Scientist: The target is interleukin-6 from Macaca thibetana: APVLPGEDSKDVAAPHSQPLTSSERIDKHIRYILDGISALRKETCNRSNMCESSKEALAENNLNLPKMAEKDGCFQSGFNEDTCLVKIITGLLEFEVYLEYLQNRFESSEEQARAVQMSTKALIQFLQKKAKNLDAITTPEPTTNASLLTKLQAQNQWLQDMTTHLILRSFKEFLQSSLRALRQM

The starting design is a 66-residue minibinder: DDADEEARREFLRRAYDVLSSARSPEEARRLLKAFYREFSAVVGSPRVREAFEDTLESIDAYAAAQ

The two are predicted to dock like this:
């Protein structure tokens, strides 16, 4: 008589695991993204000599990268949870075109650049569920983003390496500010 | 104070356009120096000088990595 293969019908559960709270999940996501950014910045520093202490005034002036300001309500002074969360989500949405630009800028860290991008998309979705004022969040227009991508890719090699460095630094700083603010909520 | 910062932003905006045409670090330095000389003759500012020096340093750091 033929022997039929057995089926393992037992569930493998972790009954002692507890699900992360919403706040813990957001914190973990941000720290994961920051670790990815650190790895990408290391490649940038090694390849183009654009390291943490580099002065990048030229690119900063021309990129309009999201930055936290007092009016955004994310600082200790003048903290406002609803205003701050709108700024965090809006800023992350504005960063998405720059994260797309980064996808072709790395030789050995391509998978990490994609992980940073995909994790940021997930973070946006988590934060949108937290927000009370979804109507205040502005999403960049797709045609505006497409034009920006074309402009960035047309830059000479030096400006592209500077752009890559500044995007990573700005995104790190924005996420660090966001993490501090979210921990106050 | 506001005038100095506005001059800095305008210098950097125009320097970006100038440097976008550069095909080498040597050409970038030459173009930037020529532009700074002309710009600073009209708008002298410590913030503009700082922006010029920072931009030169960035070009040199990049050239050294090549």
């Amino acid at each position: 008589a033929p022997v039929l293969p057995g089926e393992d019908s037992k569930d493998v559960a972790a009954p002692h695991s507890q699900p992360l709270t919403s706040s813990e999940r957001i914190d973990k996501h941000i720290r994961y993204i920051l670790d990815g950014i650190s790895a990408l910045r290391k490649e940038t520093c090694n390849r183009s000599n654009m390291c943490e202490s580099s002065k990048e005034a030229l690119a900063e002036n021309n990129l309009n990268l999201p930055k936290m300001a007092e009016k955004d309500g994310c600082f200790q002074s003048g903290f406002n949870e609803d205003t701050c969360l709108v700024k965090i989500i809006t800023g992350l949405l504005e960063f998405e075109v720059y994260l797309e630009y980064l996808q072709n800028r790395f030789e050995s860290s391509e998978e990490q650049a994609r992980a940073v991008q995909m994790s940021t998309k997930a973070l946006i979705q988590f934060l949108q569920k937290k927000a009370k004022n979804l109507d205040a969040i502005t999403t960049p227009e797709p045609t505006t983003n497409a034009s920006l991508l074309t402009k960035l890719q047309a830059q000479n090699q030096w400006l592209q390496d500077m752009t890559t460095h500044l995007i990573l630094r700005s995104f790190k700083e924005f996420l660090q500010s966001s993490l501090r603010a979210l921990r106050q909520m | 104070d506001d005038a100095d910062e506005e001059a800095r932003r305008e210098f950097l905006r125009r320097a970006y356009d100038v440097l976008s045409s550069a095909r080498s670090p040597e050409e970038a330095r030459r173009l930037l120096k020529a532009f700074y000389r002309e710009f600073s003759a009209v708008v002298g500012s410590p913030r503009v000088r700082e922006a010029f020096e920072d931009t030169l340093e960035s070009i040199d750091a990049y050239a050294a990595a090549q």

Where do they meet?

Colleague: Binder helix 1 lies along target Ala57, Leu58, Asn61 and Asn62 and reaches Gln155 to Leu159. Helix 3 meets target Ser48 to Met50, Lys55 and Trp158. Every structure and binding verdict here comes from computation, not measurement.

Scientist: Binder Thr55 and Ser58, on helix 3, only graze target Trp158 and nearby residues. Is T55E+S58W good or bad for binding?

Colleague: Bad, by prediction. Glu55 meets target Leu58, and Trp58 meets target Met50, Trp158 and Met162, but helix 1 loses contacts with target Ala57 and Asn61. Bulk on one helix may unseat the other.

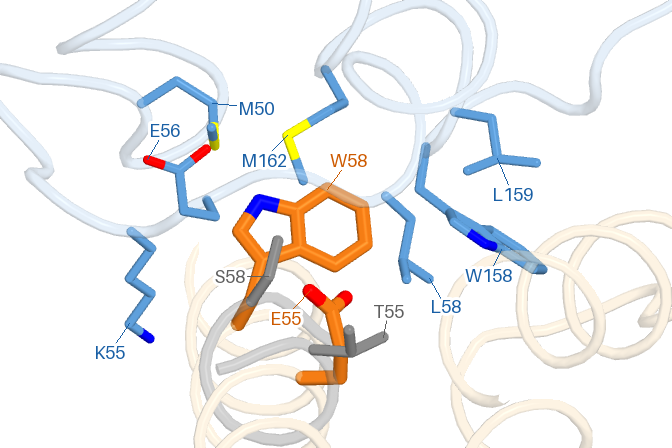
T55E+S58W, with old side chains gray and new ones orange, near target Met50, Leu58 and Trp158 in blue. Dashes in these pictures mark polar contacts in a single prediction; the text follows the consensus of the predictions, so the two can differ.

Scientist: Binder Tyr16 touches target Leu58, Asn62 and Leu159 and hydrogen-bonds to Gln155, while binder Ile59 rests on target Trp158. Does Y16R+I59V make a better or worse binder?

Colleague: Probably a worse one, as modelled. Val59 keeps its contact and Arg16 bonds to target Gln155 and Thr163, but leaves Leu58 and Leu159. A ring may cover those leucines better than a charged chain.

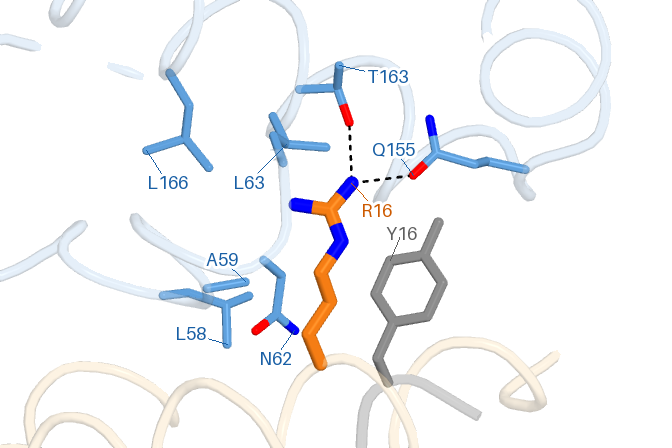
Y16R near target Leu58, Gln155 and Thr163.

Scientist: Binder Glu10 has no lasting target contact, and Ser58 only faint ones. Does E10R+S58L gain or lose affinity?

Colleague: It loses predicted affinity. Leu58 reaches target Met50, Lys55 and Met162, while helix 1 again gives up contacts with target Asn61, suggesting little room at binder position 58.

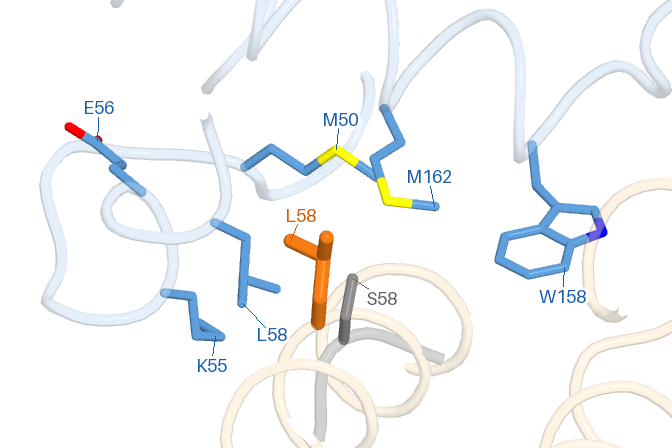
S58L near target Met50, Lys55 and Met162.

Scientist: Binder Tyr62 lies against target Ser48, Met50, Gln157 and Trp158 and hydrogen-bonds to Asp161. Does replacing it along with the lightly engaged Ser58, in S58Y+Y62R, sacrifice binding strength?

Colleague: Yes, the predicted loss is large. No reliable pose emerges, so contacts cannot explain it, though losing such a well-connected ring is a plausible cause.

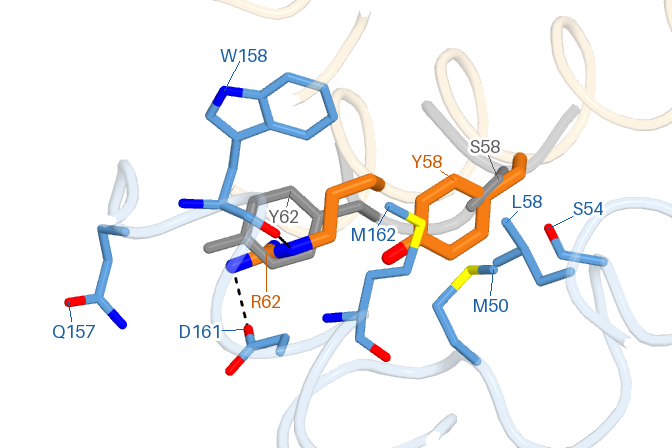
S58Y+Y62R with target Met50, Trp158 and Asp161.

Scientist: Y16H+S58Q replaces the binder ring on target Leu58 and Leu159, and the serine grazing target Glu56. Good or bad?

Colleague: Bad, the prediction says. His16 keeps both leucines and bonds to target Asn62, and Gln58 bonds to target Glu56, but binder Tyr62 leaves target Met50. Either replacement could be responsible.

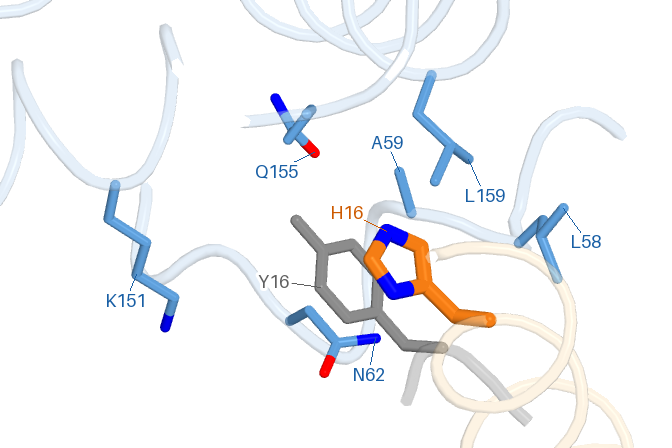
Y16H near target Leu58, Asn62 and Leu159.

Scientist: Binder Ser20 brushes target Asn156 and Leu159, and binder Ala61 has a backbone hydrogen bond to target Asn49. Is S20H+A61L a better or worse binder?

Colleague: A worse one, as computed. His20 engages target Ala154, Gln155, Asn156 and Leu159, but Leu61 loses the backbone bond and binder Tyr62 leaves target Ser48 and Met50. Those losses may outweigh the gains.

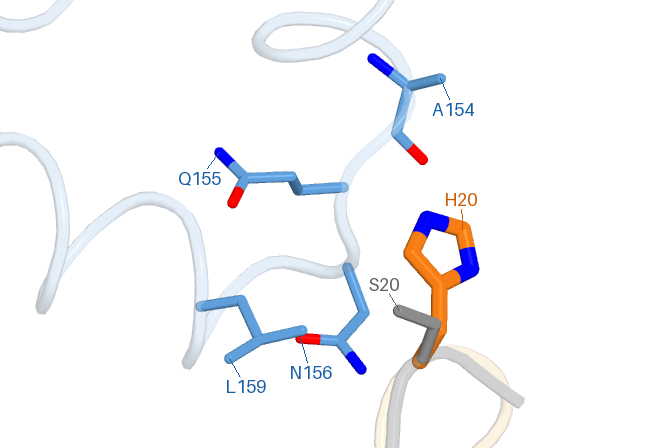
S20H near target Ala154, Gln155, Asn156 and Leu159.

Scientist: Binder Arg9 has a backbone bond to target Asn61, and binder Leu12 covers target Ala57, Leu58 and Asn61. Does R9Y+L12S gain or lose affinity?

Colleague: It probably loses predicted affinity. Tyr9 bonds to target Asn61, but Ser12 hardly reaches its patch, likely leaving nonpolar surface uncovered.

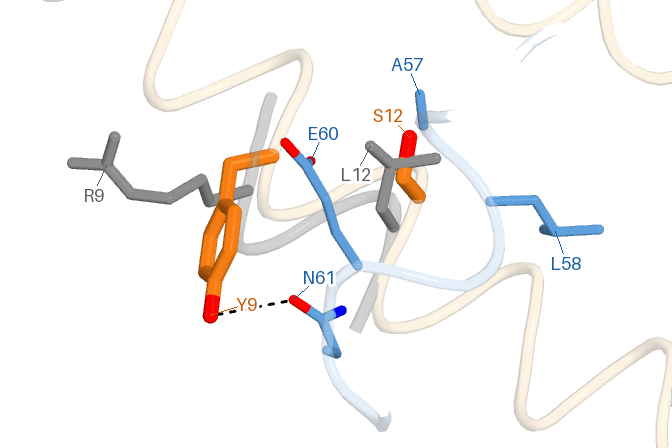
R9Y+L12S near target Ala57, Leu58 and Asn61.

Scientist: Binder Arg13 skims target Asn61 and Asn62, and binder Ala65 sits on target Ser48 and Asn49. Does R13L+A65Q sacrifice strength?

Colleague: No, computed strength is about the same. Both new residues touch what the old ones did, suggesting tolerant edge positions. The start remains the working design.

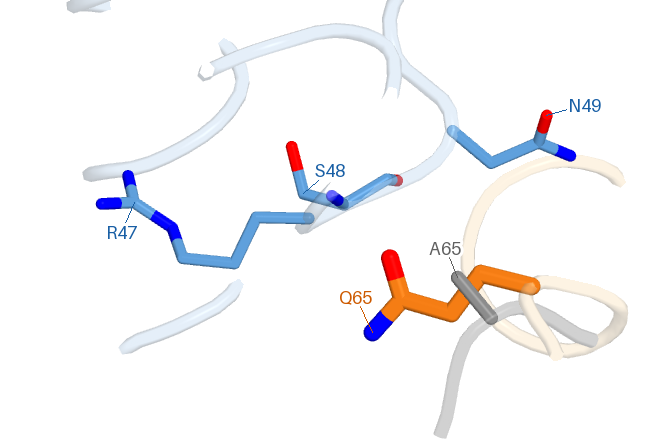
A65Q near target Arg47, Ser48 and Asn49.

Scientist: Binder Asp2 has no stable target contact, and Ala61 offers its backbone bond to target Asn49. Good or bad for binding: D2E+A61R?

Colleague: Good, by prediction, and this mutant becomes the working design. Arg61 keeps that bond, hydrogen-bonds to target Ser54 and forms a salt bridge with target Glu56, which binder Ser58 now bonds to as well. Glu2 stays clear, so the charge pairing is the likelier cause.

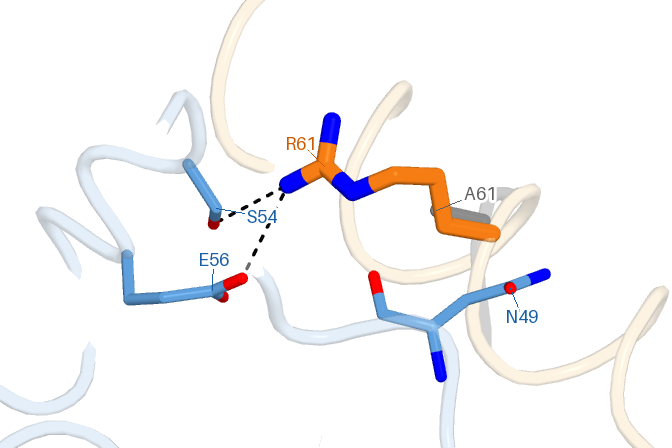
A61R near target Asn49, Ser54 and Glu56.

Scientist: Binder Arg9 has its backbone bond to target Asn61, and Ser58 its bond to target Glu56. Does R9T+S58L make the binder better or worse?

Colleague: Far worse, as modelled. Both bonds disappear, and binder Leu58 rests on target Met162 instead. Leucine cannot replace a hydroxyl's hydrogen bond, and helix 1 also appears to loosen.

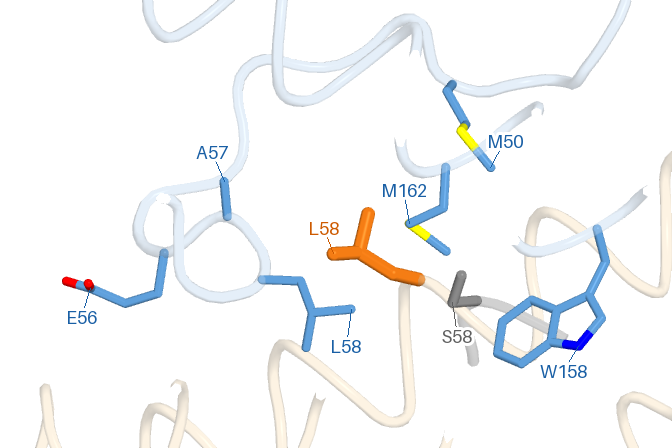
S58L near target Glu56, Trp158 and Met162.

Scientist: Binder Leu12 and Tyr16 both cover target Leu58, and the tyrosine bonds to target Asn62 and Gln155. Does L12I+Y16A gain or lose affinity?

Colleague: It is predicted to lose affinity. The pose shifts, both new residues meet target Glu60, and binder Leu19 leaves target Asn156 and Trp158. The original pair probably holds helix 1 in register.

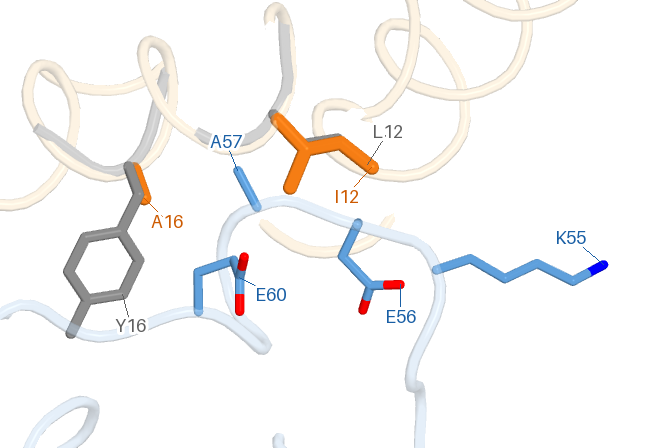
L12I+Y16A near target Ala57 and Glu60, with the old binder laid onto the new pose.

Scientist: Y16H+A28L changes that same tyrosine and binder Ala28, on helix 2, which has no lasting target contact. Does it sacrifice strength?

Colleague: No, predicted strength improves, and both replacements carry forward. Leu28 and binder Thr55 now touch target Trp158, while His16 keeps target Leu58, Asn62 and Leu159. Since Y16H lost when paired with S58Q, nonpolar cover on the tryptophan seems the likelier benefit, though it is not isolated.

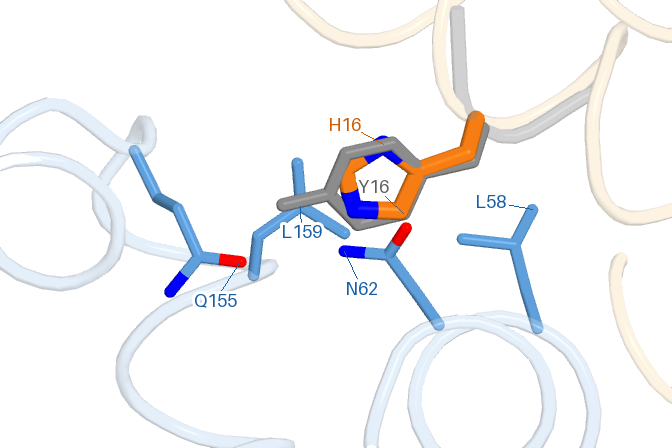
Y16H near target Leu58, Asn62, Gln155 and Leu159.

Scientist: Binder Arg47 has no steady partner on the target, while Arg61 engages target Asn49, Ser54, Lys55 and Glu56. Good or bad: R47L+R61A?

Colleague: Bad, as computed. Leu47 stays clear and Ala61 keeps only the backbone bond to target Asn49. Target Glu56 loses its salt bridge and its bond to binder Ser58, which likely explains the drop.

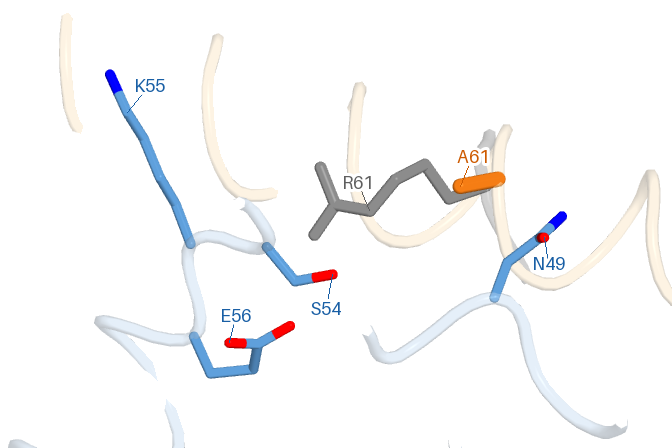
R61A near target Asn49, Ser54, Lys55 and Glu56.

Scientist: Binder Leu12 covers target Ala57, Leu58 and Asn61, and binder Arg47 remains unengaged. Is L12Y+R47L a better or worse binder?

Colleague: A better one, by prediction, and it becomes the working design. Tyr12 touches the same residues, and Leu47 none. The contacts do not explain the gain, though a broad ring may cover the patch more fully.

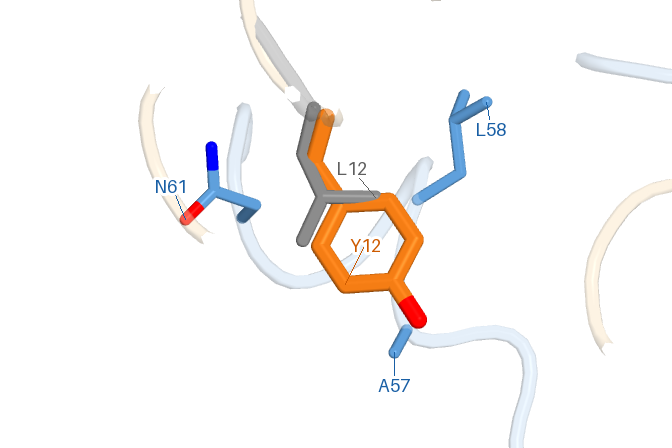
L12Y near target Ala57, Leu58 and Asn61.

Scientist: Binder Tyr12 now holds that patch, and Ser58 bonds to target Glu56 and Trp158. Does Y12L+S58Q gain or lose affinity?

Colleague: It loses modelled affinity. Leu12 misses target Asn61. Gln58 still bonds to target Trp158, but both it and binder Arg61 lose target Glu56, so the longer side chain may disrupt that network.

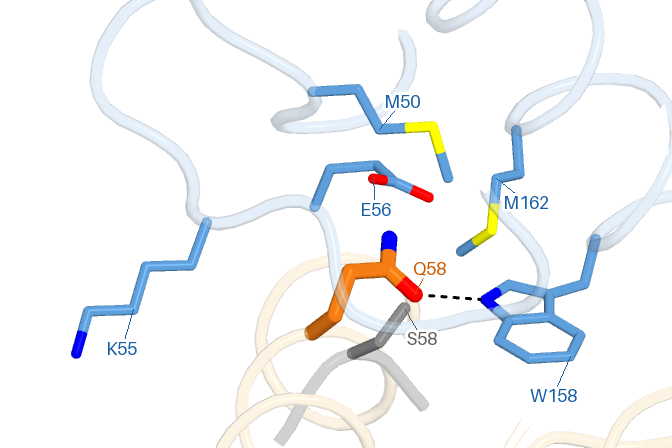
S58Q near target Glu56, Trp158 and Met162.

Scientist: Y12L+S20L replaces the same tyrosine and binder Ser20, which grazes target Asn156 and Leu159. Does it sacrifice strength?

Colleague: Yes, predicted strength falls. Leu12 keeps the patch, Leu20 makes little contact, and binder Ala22 loses its backbone bond to target Asn156. Losing either the ring or that bond could matter.

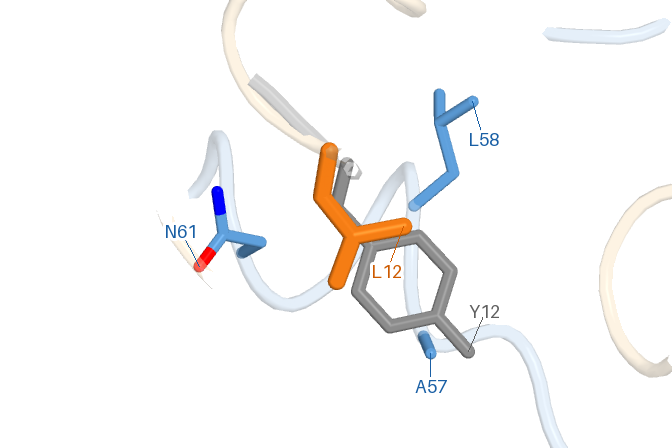
Y12L near target Ala57, Leu58 and Asn61.

Scientist: Binder Ser58 and Arg61 both hold target Glu56, by hydrogen bond and salt bridge. Is S58A+R61S good or bad?

Colleague: Bad, the prediction says. Ala58 only brushes target Trp158, and Ser61 makes a backbone bond to target Asn49. Neither holds the glutamate, suggesting that small size alone is not enough.

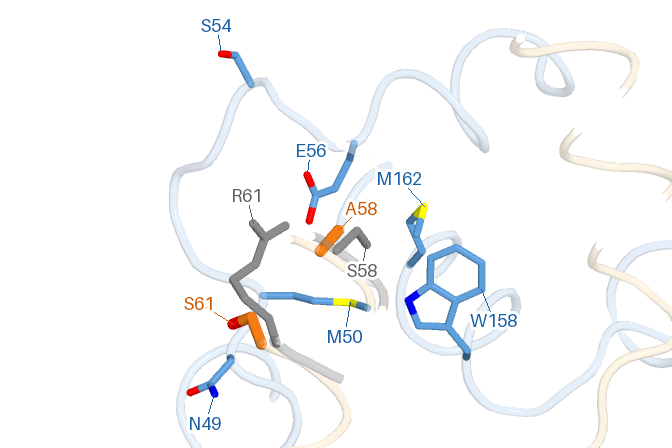
S58A+R61S near target Asn49, Glu56 and Trp158.

Scientist: Binder Arg9 has its backbone bond to target Asn61, and Arg61 touches target Asn49 and pairs with Glu56. Does R9N+R61N make a better or worse binder?

Colleague: A worse one, as modelled. Asn9 keeps the backbone bond and binder Asn61 makes one to target Asn49, but the salt bridge is gone. A short, neutral amide likely cannot stand in for arginine there.

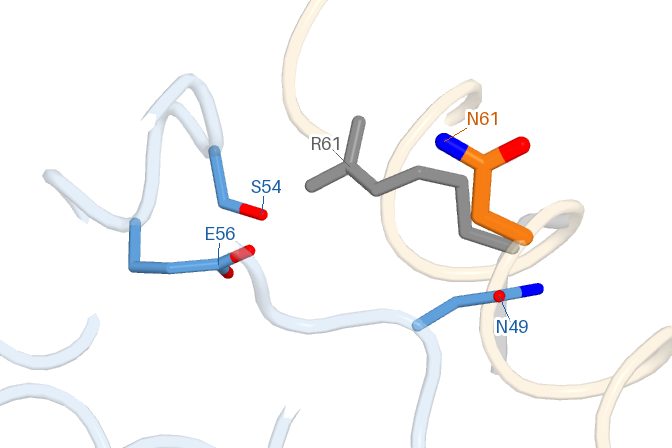
R61N near target Asn49, Ser54 and Glu56.

Scientist: Binder Leu28 and Tyr62 both lie against target Trp158, and the tyrosine also touches target Gln157. Does L28A+Y62I gain or lose affinity?

Colleague: It loses a great deal of predicted affinity. Both new residues still touch the tryptophan, and Ile62 adds target Met50 and Met162, but binder Thr55 and Ser58 lose their hold on target Trp158. The smaller pair may enclose it poorly, though their shares cannot be separated.

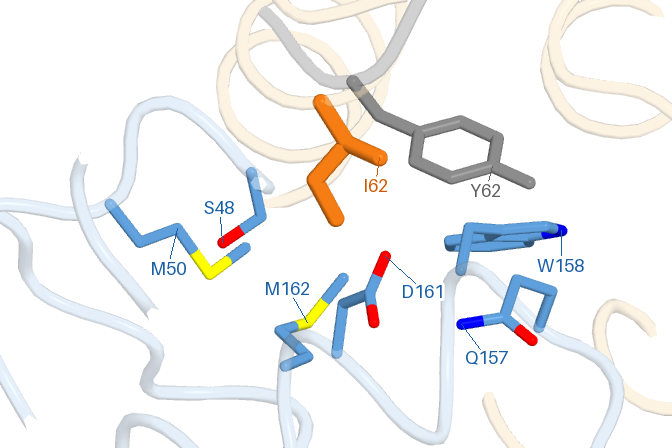
Y62I near target Met50, Gln157, Trp158 and Met162.

Scientist: Which design ranks highest overall?

Colleague: The one carrying D2E+L12Y+Y16H+A28L+R47L+A61R, predicted to bind far better than the start, with a confidently modelled interface: DEADEEARREFYRRAHDVLSSARSPEELRRLLKAFYREFSAVVGSPLVREAFEDTLESIDRYAAAQ

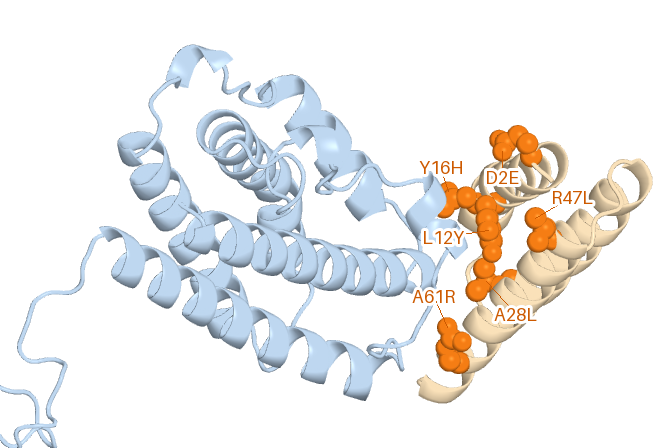
The final complex, with the target pale blue, the binder pale orange and side chains that differ from the start as orange spheres.

Scientist: What does this target want from a binder?

Colleague: The predictions favor surrounding target Trp158 with binder Leu19, Leu28, Thr55, Ile59 and Tyr62. They favor rings over target Leu58 and its neighbors: tyrosine at binder position 12, and histidine or tyrosine at 16. For target Glu56, they favor a long, positive arginine at binder position 61 and a small, hydrogen-bonding serine at 58. Backbone bonds to target Asn61 and Asn156 complete the interface.

They disfavor mutants that enlarge binder Ser58 or remove its hydroxyl, drop the charge at 61, shrink 12, or lose the ring at 16 or 62. Because replacements come in pairs, each preference is an inference. Added contacts often accompany losses elsewhere, so judge a replacement by the whole interface.